# Side-chain edits to a minibinder against a Rap1a domain protein

A histidine flanked by tyrosines and aspartates marked the binding site on the target, a Rap1a immunity protein domain-containing protein from Alphaproteobacteria. All structures and binding changes described here were computed predictions, not observations.

Target sequence: MILAGGMIVSSTGAAQALTADDVLNNMTTDQRYSYIAGVVGGLAYSRYLREQPDQAGMSCIYDWYHDAETDSWPQIATWFARHPDRQVEPLLYVLIKRECGE

Starting minibinder, 77 residues: NSLVKAVESGDKDAILEFIKIAMDNADKFSEEEFKEVLKIALRGIKKFAELYPGDEDIFYLYAQLAALKYKFIIANQ

Predicted structure:
């Protein structure tokens, strides 16, 4: 019974967080941009809340992400390509930590 | 021009107006023109942050900048 082998289906009961490979290969350009912009914004807000009244960490994240001269997208894409099986949020956190400290 | 100067002085309403005009014309920018638009907007937002530390409107301004970038990306697909 193929669908009683739907034990395959039972294994799919657990949702998986999006991976770097999902962003690079399984999203449209607008999905990818919107998703990454949202995660970066959340990390910036969280940093602001943790460090207020100091805004330097929040500002560094936004300065890096939005800088017109040093496009952050090739940096993100390169980093994600080296870690395709890892989750997006930890990977962005590591990259932001390298750019802006803790 | 007078709007750009107002943006660069950190005036929130000028920044929002500048971004709105840019969004309305996102399909008309070359990549080089869009980079200049981003530079101007980002300079204005950074000046706002310097003038008004702790004003959480900063997050609304950055959200509008992200929306502008989205509009440009879509217009150039």
């Amino acid at each position: 019974m193929i669908l009683a082998g739907g034990m395959i289906v039972s294994s799919t009961g657990a949702a998986q967080a999006l991976t770097a490979d999902d962003v690079l290969n399984n999203m449209t350009t607008d999905q990818r941009y919107s998703y990454i912009a949202g995660v970066v914004g959340g990390l910036a807000y969280s940093r602001y809340l943790r460090e207020q009244p100091d805004q330097a960490g929040m500002s560094c994240i936004y300065d890096w992400y939005h800088d017109a001269e040093t496009d952050s997208w090739p940096q993100i894409a390169t980093w994600f390509a080296r870690h395709p099986d890892r989750q997006v949020e930890p990977l962005l956190y590591v990259l932001i930590k390298r750019e802006c400290g803790e | 021009n007078s709007l750009v100067k107002a943006v660069e002085s950190g005036d929130k309403d000028a920044i929002l107006e500048f971004i709105k005009i840019a969004m309305d014309n996102a399909d008309k920018f070359s990549e080089e023109e869009f980079k200049e638009v981003l530079k101007i907007a980002l300079r204005g937002i950074k000046k706002f942050a310097e003038l008004y530390p702790g004003d959480e409107d900063i997050f609304y301004l950055y959200a509008q900048l992200a929306a502008l970038k989205y509009k440009f990306i879509i217009a150039n697909q």

The binder faced that histidine, target His66, with its third and fourth helices. Each candidate carried edits to the binder and was compared with the reference, the best design up to that point. Both chains had a Tyr62, so watch which one is meant.

## Tyr62Leu

Predicted binding after Tyr62Leu was much weaker. Binder Tyr62, in helix 4, had rested against target Tyr62 and His66. With leucine, the binder could not be placed reliably, suggesting that a short, branched side chain was a poor substitute between these rings.

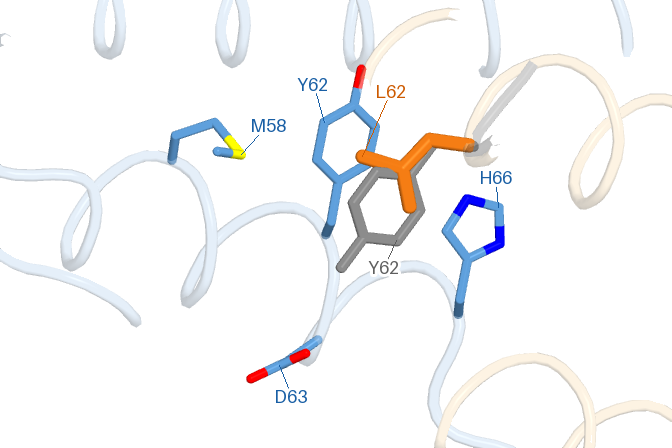
Tyr62Leu laid onto the reference pose, with the old side chain gray, the new one orange, and target Met58, Tyr62, Asp63 and His66 blue. Only one of the repeated predictions is pictured each time, with dashes for its possible hydrogen bonds; a bond that most other predictions lack is treated as absent in the text.

## Glu56Asp and Phe59Asn

With Glu56Asp and Phe59Asn, computed affinity diminished versus the reference. In helix 4, Glu56 had touched target Tyr48, while Phe59 had nestled among target Tyr45, Tyr48, Met58 and Tyr62. No dependable pose emerged. A small amide probably suited that hydrophobic cluster poorly, although the shorter acid may also have contributed.

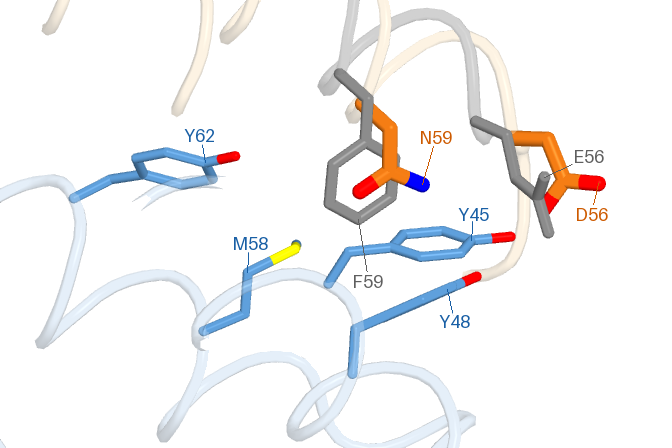
Phe59Asn and Glu56Asp beside target Tyr45, Tyr48, Met58 and Tyr62.

## Leu42Phe and Tyr70Gln

In the Leu42Phe and Tyr70Gln candidate, the modelled interaction was greatly strengthened. Leu42, in helix 3, had reached only target His66, whereas phenylalanine also covered target Asp63 and Asp67. In helix 4, Tyr70 had leaned on target Asp30 and Tyr33. Glutamine kept the Tyr33 contact and hydrogen-bonded to target Asp30 and Ser34, while binder Lys39 drew away from target Ala68 and Glu69.

Broader packing and better polar pairing were both plausible causes. Both edits were carried into the new reference.

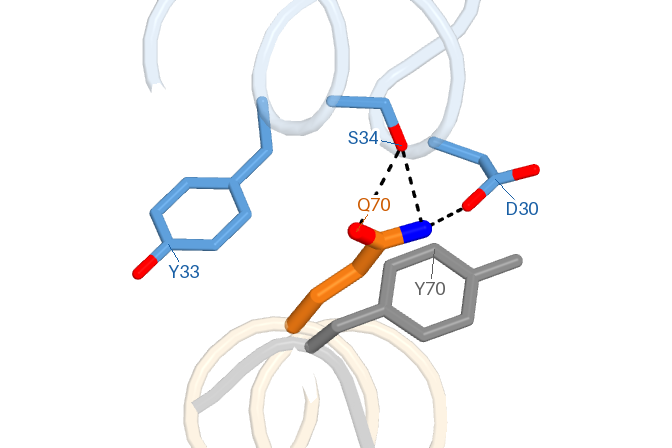
Tyr70Gln beside target Asp30, Tyr33 and Ser34.

## Lys69Leu

Binding after Lys69Leu was predicted to be much weaker. Lys69, in helix 4, had donated a hydrogen bond to the backbone of target Tyr65. Leucine's side chain offered no donor, which may explain why the binder found no convincing placement.

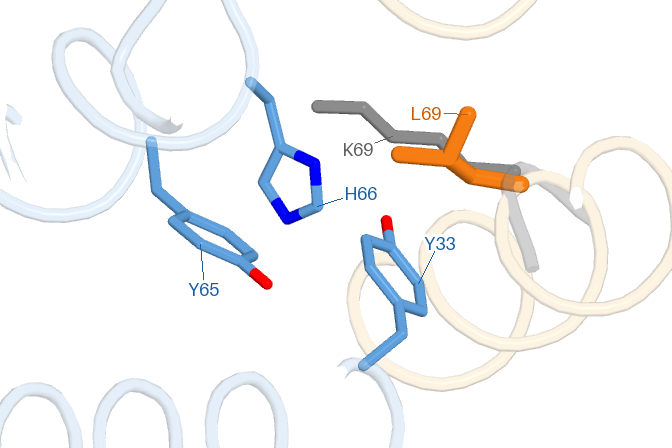
Lys69Leu laid onto the reference pose, near target Tyr33, Tyr65 and His66.

## Lys39Gly and Phe59Leu

Lys39Gly with Phe59Leu left expected affinity far below the reference. Lys39, in helix 3, had only grazed target Ala68, while Phe59 had occupied the target's tyrosine and methionine cluster. The new pose was uncertain. Leucine may have underfilled the cluster, or flexible glycine may have loosened its helix.

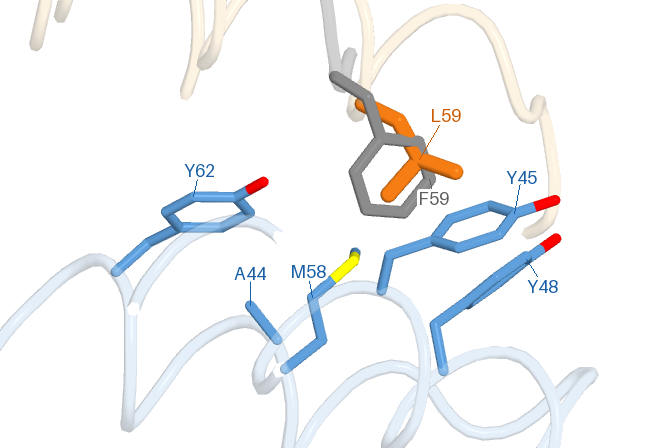
Phe59Leu among target Ala44, Tyr45, Tyr48, Met58 and Tyr62.

## Phe42Arg and Ile74Glu

In the Phe42Arg and Ile74Glu candidate, the predicted interaction was weakened. Arginine kept the contact with target His66 and formed a salt bridge to target Asp63, but lost target Asp67. In helix 4, Glu74 lay against target Asp30 as isoleucine had, now pairing two negative charges. That repulsion, the missing ring, or both apparently outweighed the salt bridge and new contacts from binder Lys35 and Lys39 to target Ala68 and Glu69.

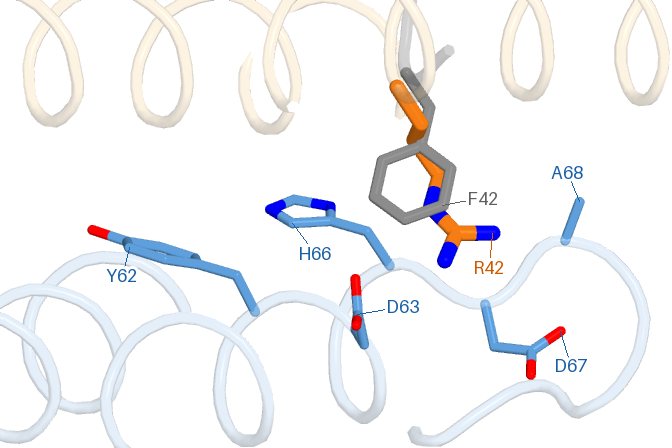
Phe42Arg near target Asp63, His66 and Asp67.

## Tyr62Phe and Ile73Arg

Computed binding after Tyr62Phe and Ile73Arg was much weaker. One edit removed a hydroxyl beside target Tyr62 and His66. The other put a charge in helix 4 where isoleucine had met target Tyr33. No trustworthy pose resulted, and the two effects could not be separated.

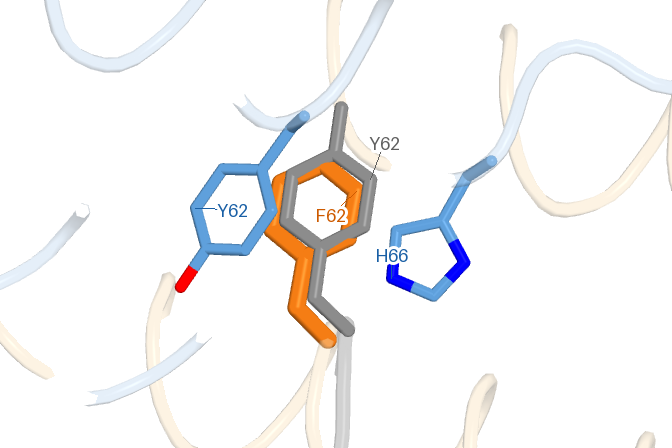
Binder Tyr62Phe beside target Tyr62 and His66.

## Phe59Tyr and Ile73Phe

With Phe59Tyr and Ile73Phe, modelled affinity fell sharply versus the reference. The pair added a hydroxyl at the target's hydrophobic cluster and a bulky ring beside target Tyr33. Crowding at either spot was possible, but the placement was too uncertain to show it.

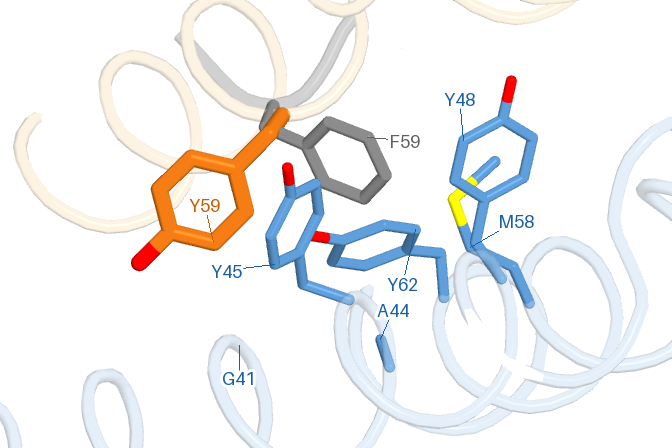
Phe59Tyr among target Tyr45, Tyr48, Met58 and Tyr62.

## Glu56Val and Tyr62Met

In the Glu56Val and Tyr62Met candidate, the computed interaction was greatly weakened. Glu56 had lain along target Tyr48, and binder Tyr62 against target Tyr62 and His66. The edited binder had no clear pose. Losing the ring echoed Tyr62Leu, though valine, a poor helix former, could have shared the blame.

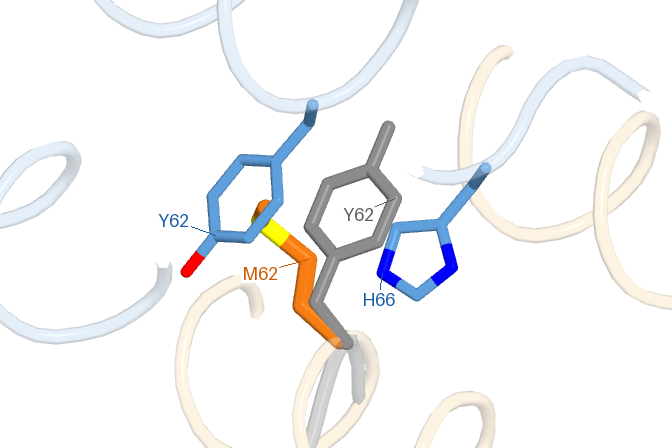
Binder Tyr62Met laid onto the reference pose, beside target Tyr62 and His66.

## Ile74Lys

Predicted binding after Ile74Lys was stronger. Like isoleucine, lysine touched target Asp30, and its opposite charge probably helped, although no salt bridge appeared. Nearby, binder Ile73 gained contacts with target Thr29 and Asp30, and the hydrogen bond to that aspartate passed from binder Gln70 to Gln77. This candidate became the reference.

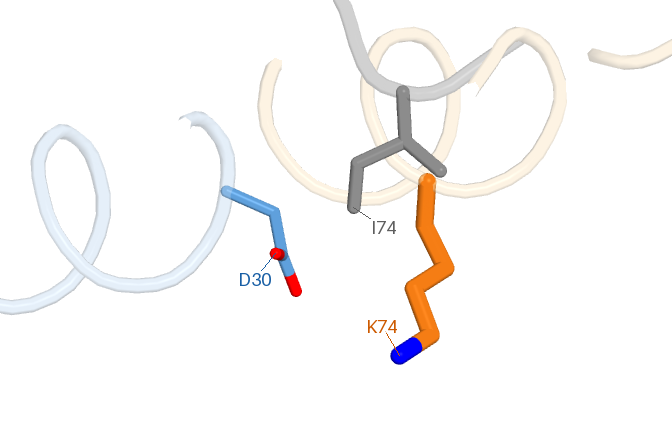
Ile74Lys beside target Asp30.

## Tyr62Trp

Tyr62Trp diminished expected affinity relative to the reference. Tryptophan still met target Tyr62 and His66, and binder Lys46 gained packing against target Asp63. However, Gly54, in a binder loop, lost its backbone hydrogen bonds to target Tyr48 and Gln55. The larger ring may have shifted how the binder sat.

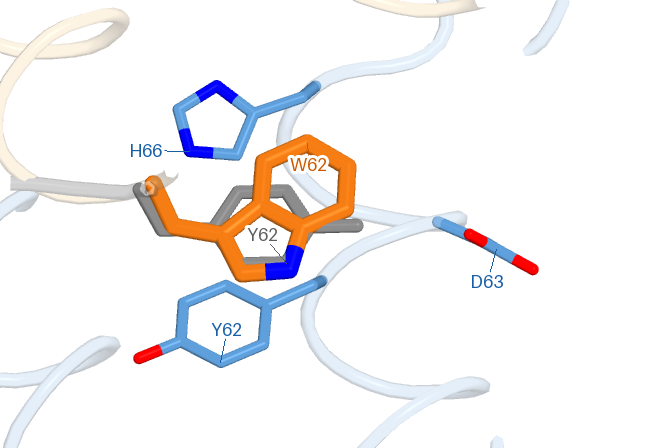
Binder Tyr62Trp beside target Tyr62, Asp63 and His66.

## Ile73Lys

In the Ile73Lys candidate, the modelled interaction was severely weakened. Isoleucine had contacted target Thr29, Asp30 and Tyr33, and lysine kept only Tyr33. Despite the nearby acid, this position seemed to need compact hydrophobic packing more than a positive charge.

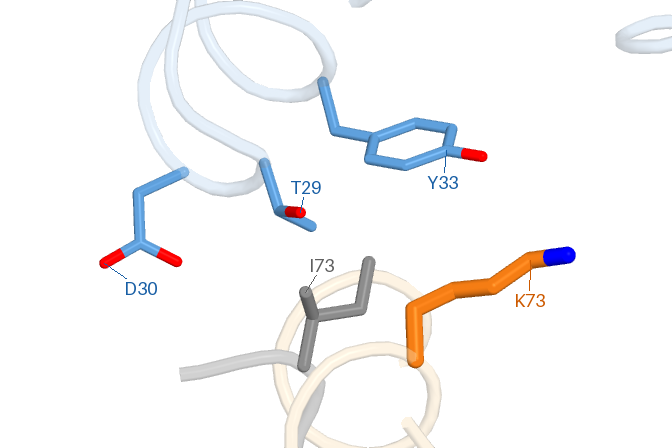
Ile73Lys beside target Thr29, Asp30 and Tyr33.

## Glu56Trp and Gln70Tyr

Binding after Glu56Trp and Gln70Tyr was computed to be much weaker. Large rings replaced polar side chains that had touched target Tyr48 (from position 56) and target Asp30 and Ser34 (from position 70). Either the tryptophan or the restored starting tyrosine might have fitted poorly, and there was no reliable pose to inspect.

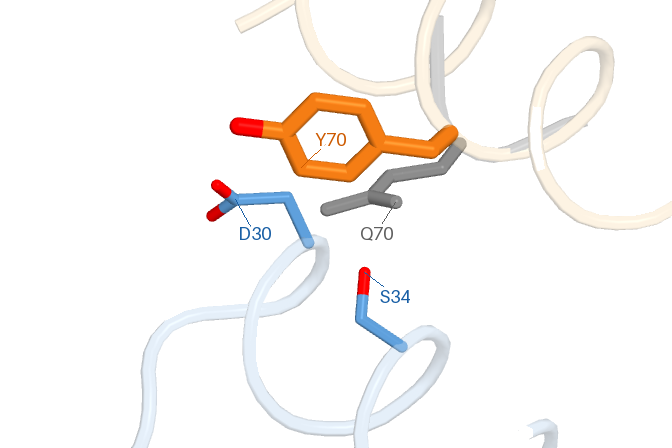
Gln70Tyr beside target Asp30 and Ser34.

## Phe42Tyr

With Phe42Tyr, predicted affinity dropped below the reference. The ring stayed against target His66 and Asp67, while its packing against target Asp63 gave way to a hydrogen bond. A hydroxyl must shed water to enter an interface, and this bond perhaps did not repay that cost.

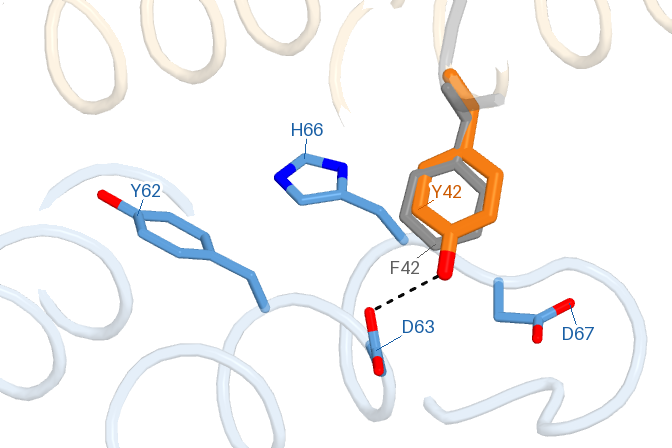
Phe42Tyr near target Tyr62, Asp63, His66 and Asp67.

## Leu38His

In the Leu38His candidate, the predicted interaction was strengthened. Leu38, in helix 3, had made no consistent target contact in the reference. Histidine reached target His66, plausibly adding a favorable contact between rings, and binder Gln70 regained its hydrogen bond to target Asp30. The edit was carried into the new reference.

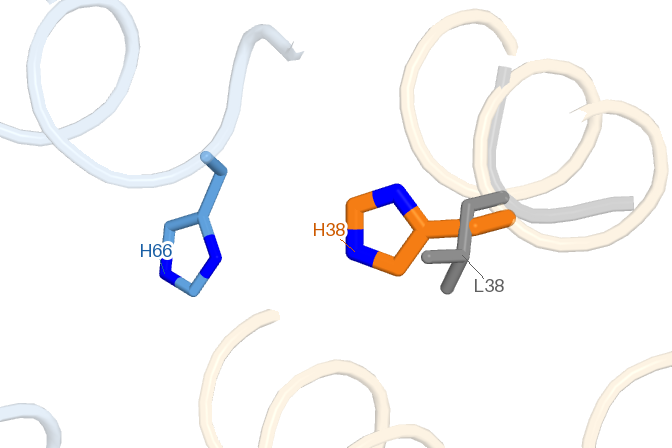
Leu38His beside target His66.

## Glu56Tyr

Modelled binding after Glu56Tyr was weaker. Glutamate had both rested on and hydrogen-bonded to target Tyr48, whereas tyrosine met target Tyr45. The binder's backbone lost the hydrogen bond from Gly54 to target Tyr48 and gained one from Ala49 to target Gln55. Letting go of Tyr48 was the likely cost.

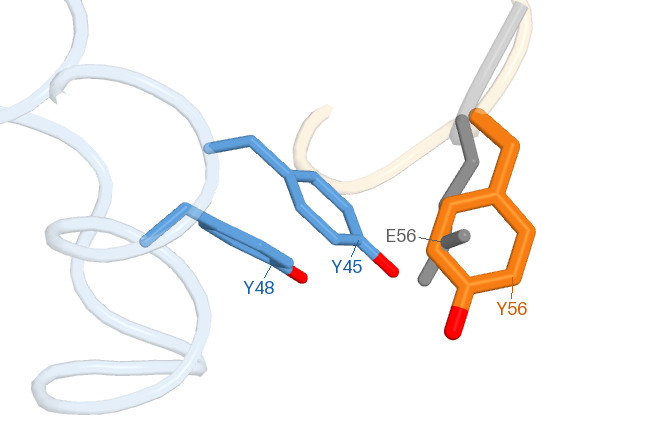
Glu56Tyr beside target Tyr45 and Tyr48.

## Glu56Gln

Glu56Gln roughly retained the reference's computed affinity. Glutamine lost the hydrogen bond to target Tyr48 but stayed against its ring, and binder Ile58 picked up target Met58. Packing therefore seemed to matter more here than the charge or that bond. The reference was unchanged.

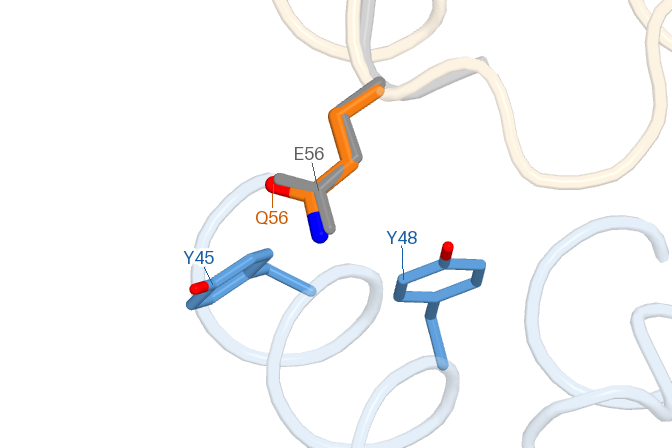
Glu56Gln beside target Tyr45 and Tyr48.

## His38Tyr and Phe59Met

In the His38Tyr and Phe59Met candidate, the expected interaction was greatly weakened. Where histidine had rested on target His66, Tyr38 hydrogen-bonded to it and to target Tyr33. Met59 kept only Tyr45 of the target's cluster, and binder Glu56 lost target Tyr48, although binder Ala49 and Ile58 gained target Gln55 and Met58, respectively. The vacated cluster was a plausible cause, but neither edit was tested alone.

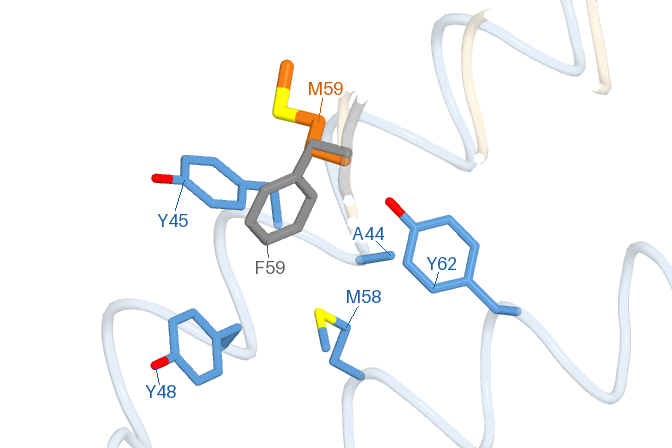
Phe59Met among target Ala44, Tyr45, Tyr48, Met58 and Tyr62.

## What the predictions favored

The best design carried Leu38His, Leu42Phe, Tyr70Gln and Ile74Lys. It had a confidently modelled interface and far stronger predicted binding than the start.

Final sequence: NSLVKAVESGDKDAILEFIKIAMDNADKFSEEEFKEVHKIAFRGIKKFAELYPGDEDIFYLYAQLAALKQKFIKANQ

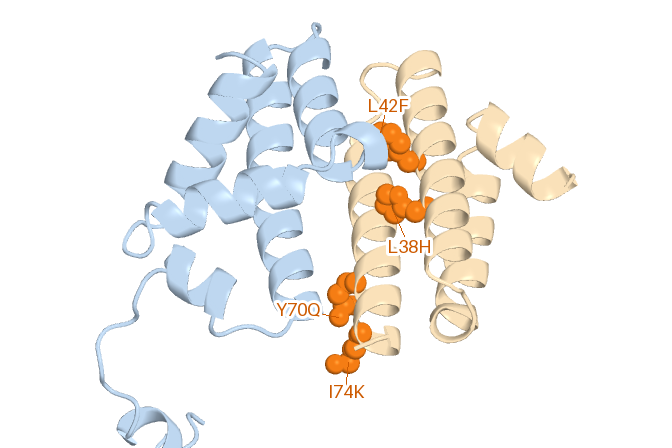
The final complex, with the target pale blue, the binder pale orange, and side chains that differ from the start as orange spheres.

Around target His66, the predictions favored rings on the binder: histidine at 38, phenylalanine at 42 and tyrosine at 62. At the target's hydrophobic cluster they favored keeping Phe59, though every replacement came with a second edit, and beside target Tyr48 they accepted glutamate or glutamine at 56. Near target Asp30 and Tyr33, they favored lysine at 69, isoleucine at 73, lysine at 74 and, on evidence from paired edits only, glutamine at 70.

The predictions disfavored removing or enlarging the ring at binder position 62, leucine at 69, a positive charge at 73, tyrosine at 42, bulky rings at 56 and, probably, an acid facing target Asp30.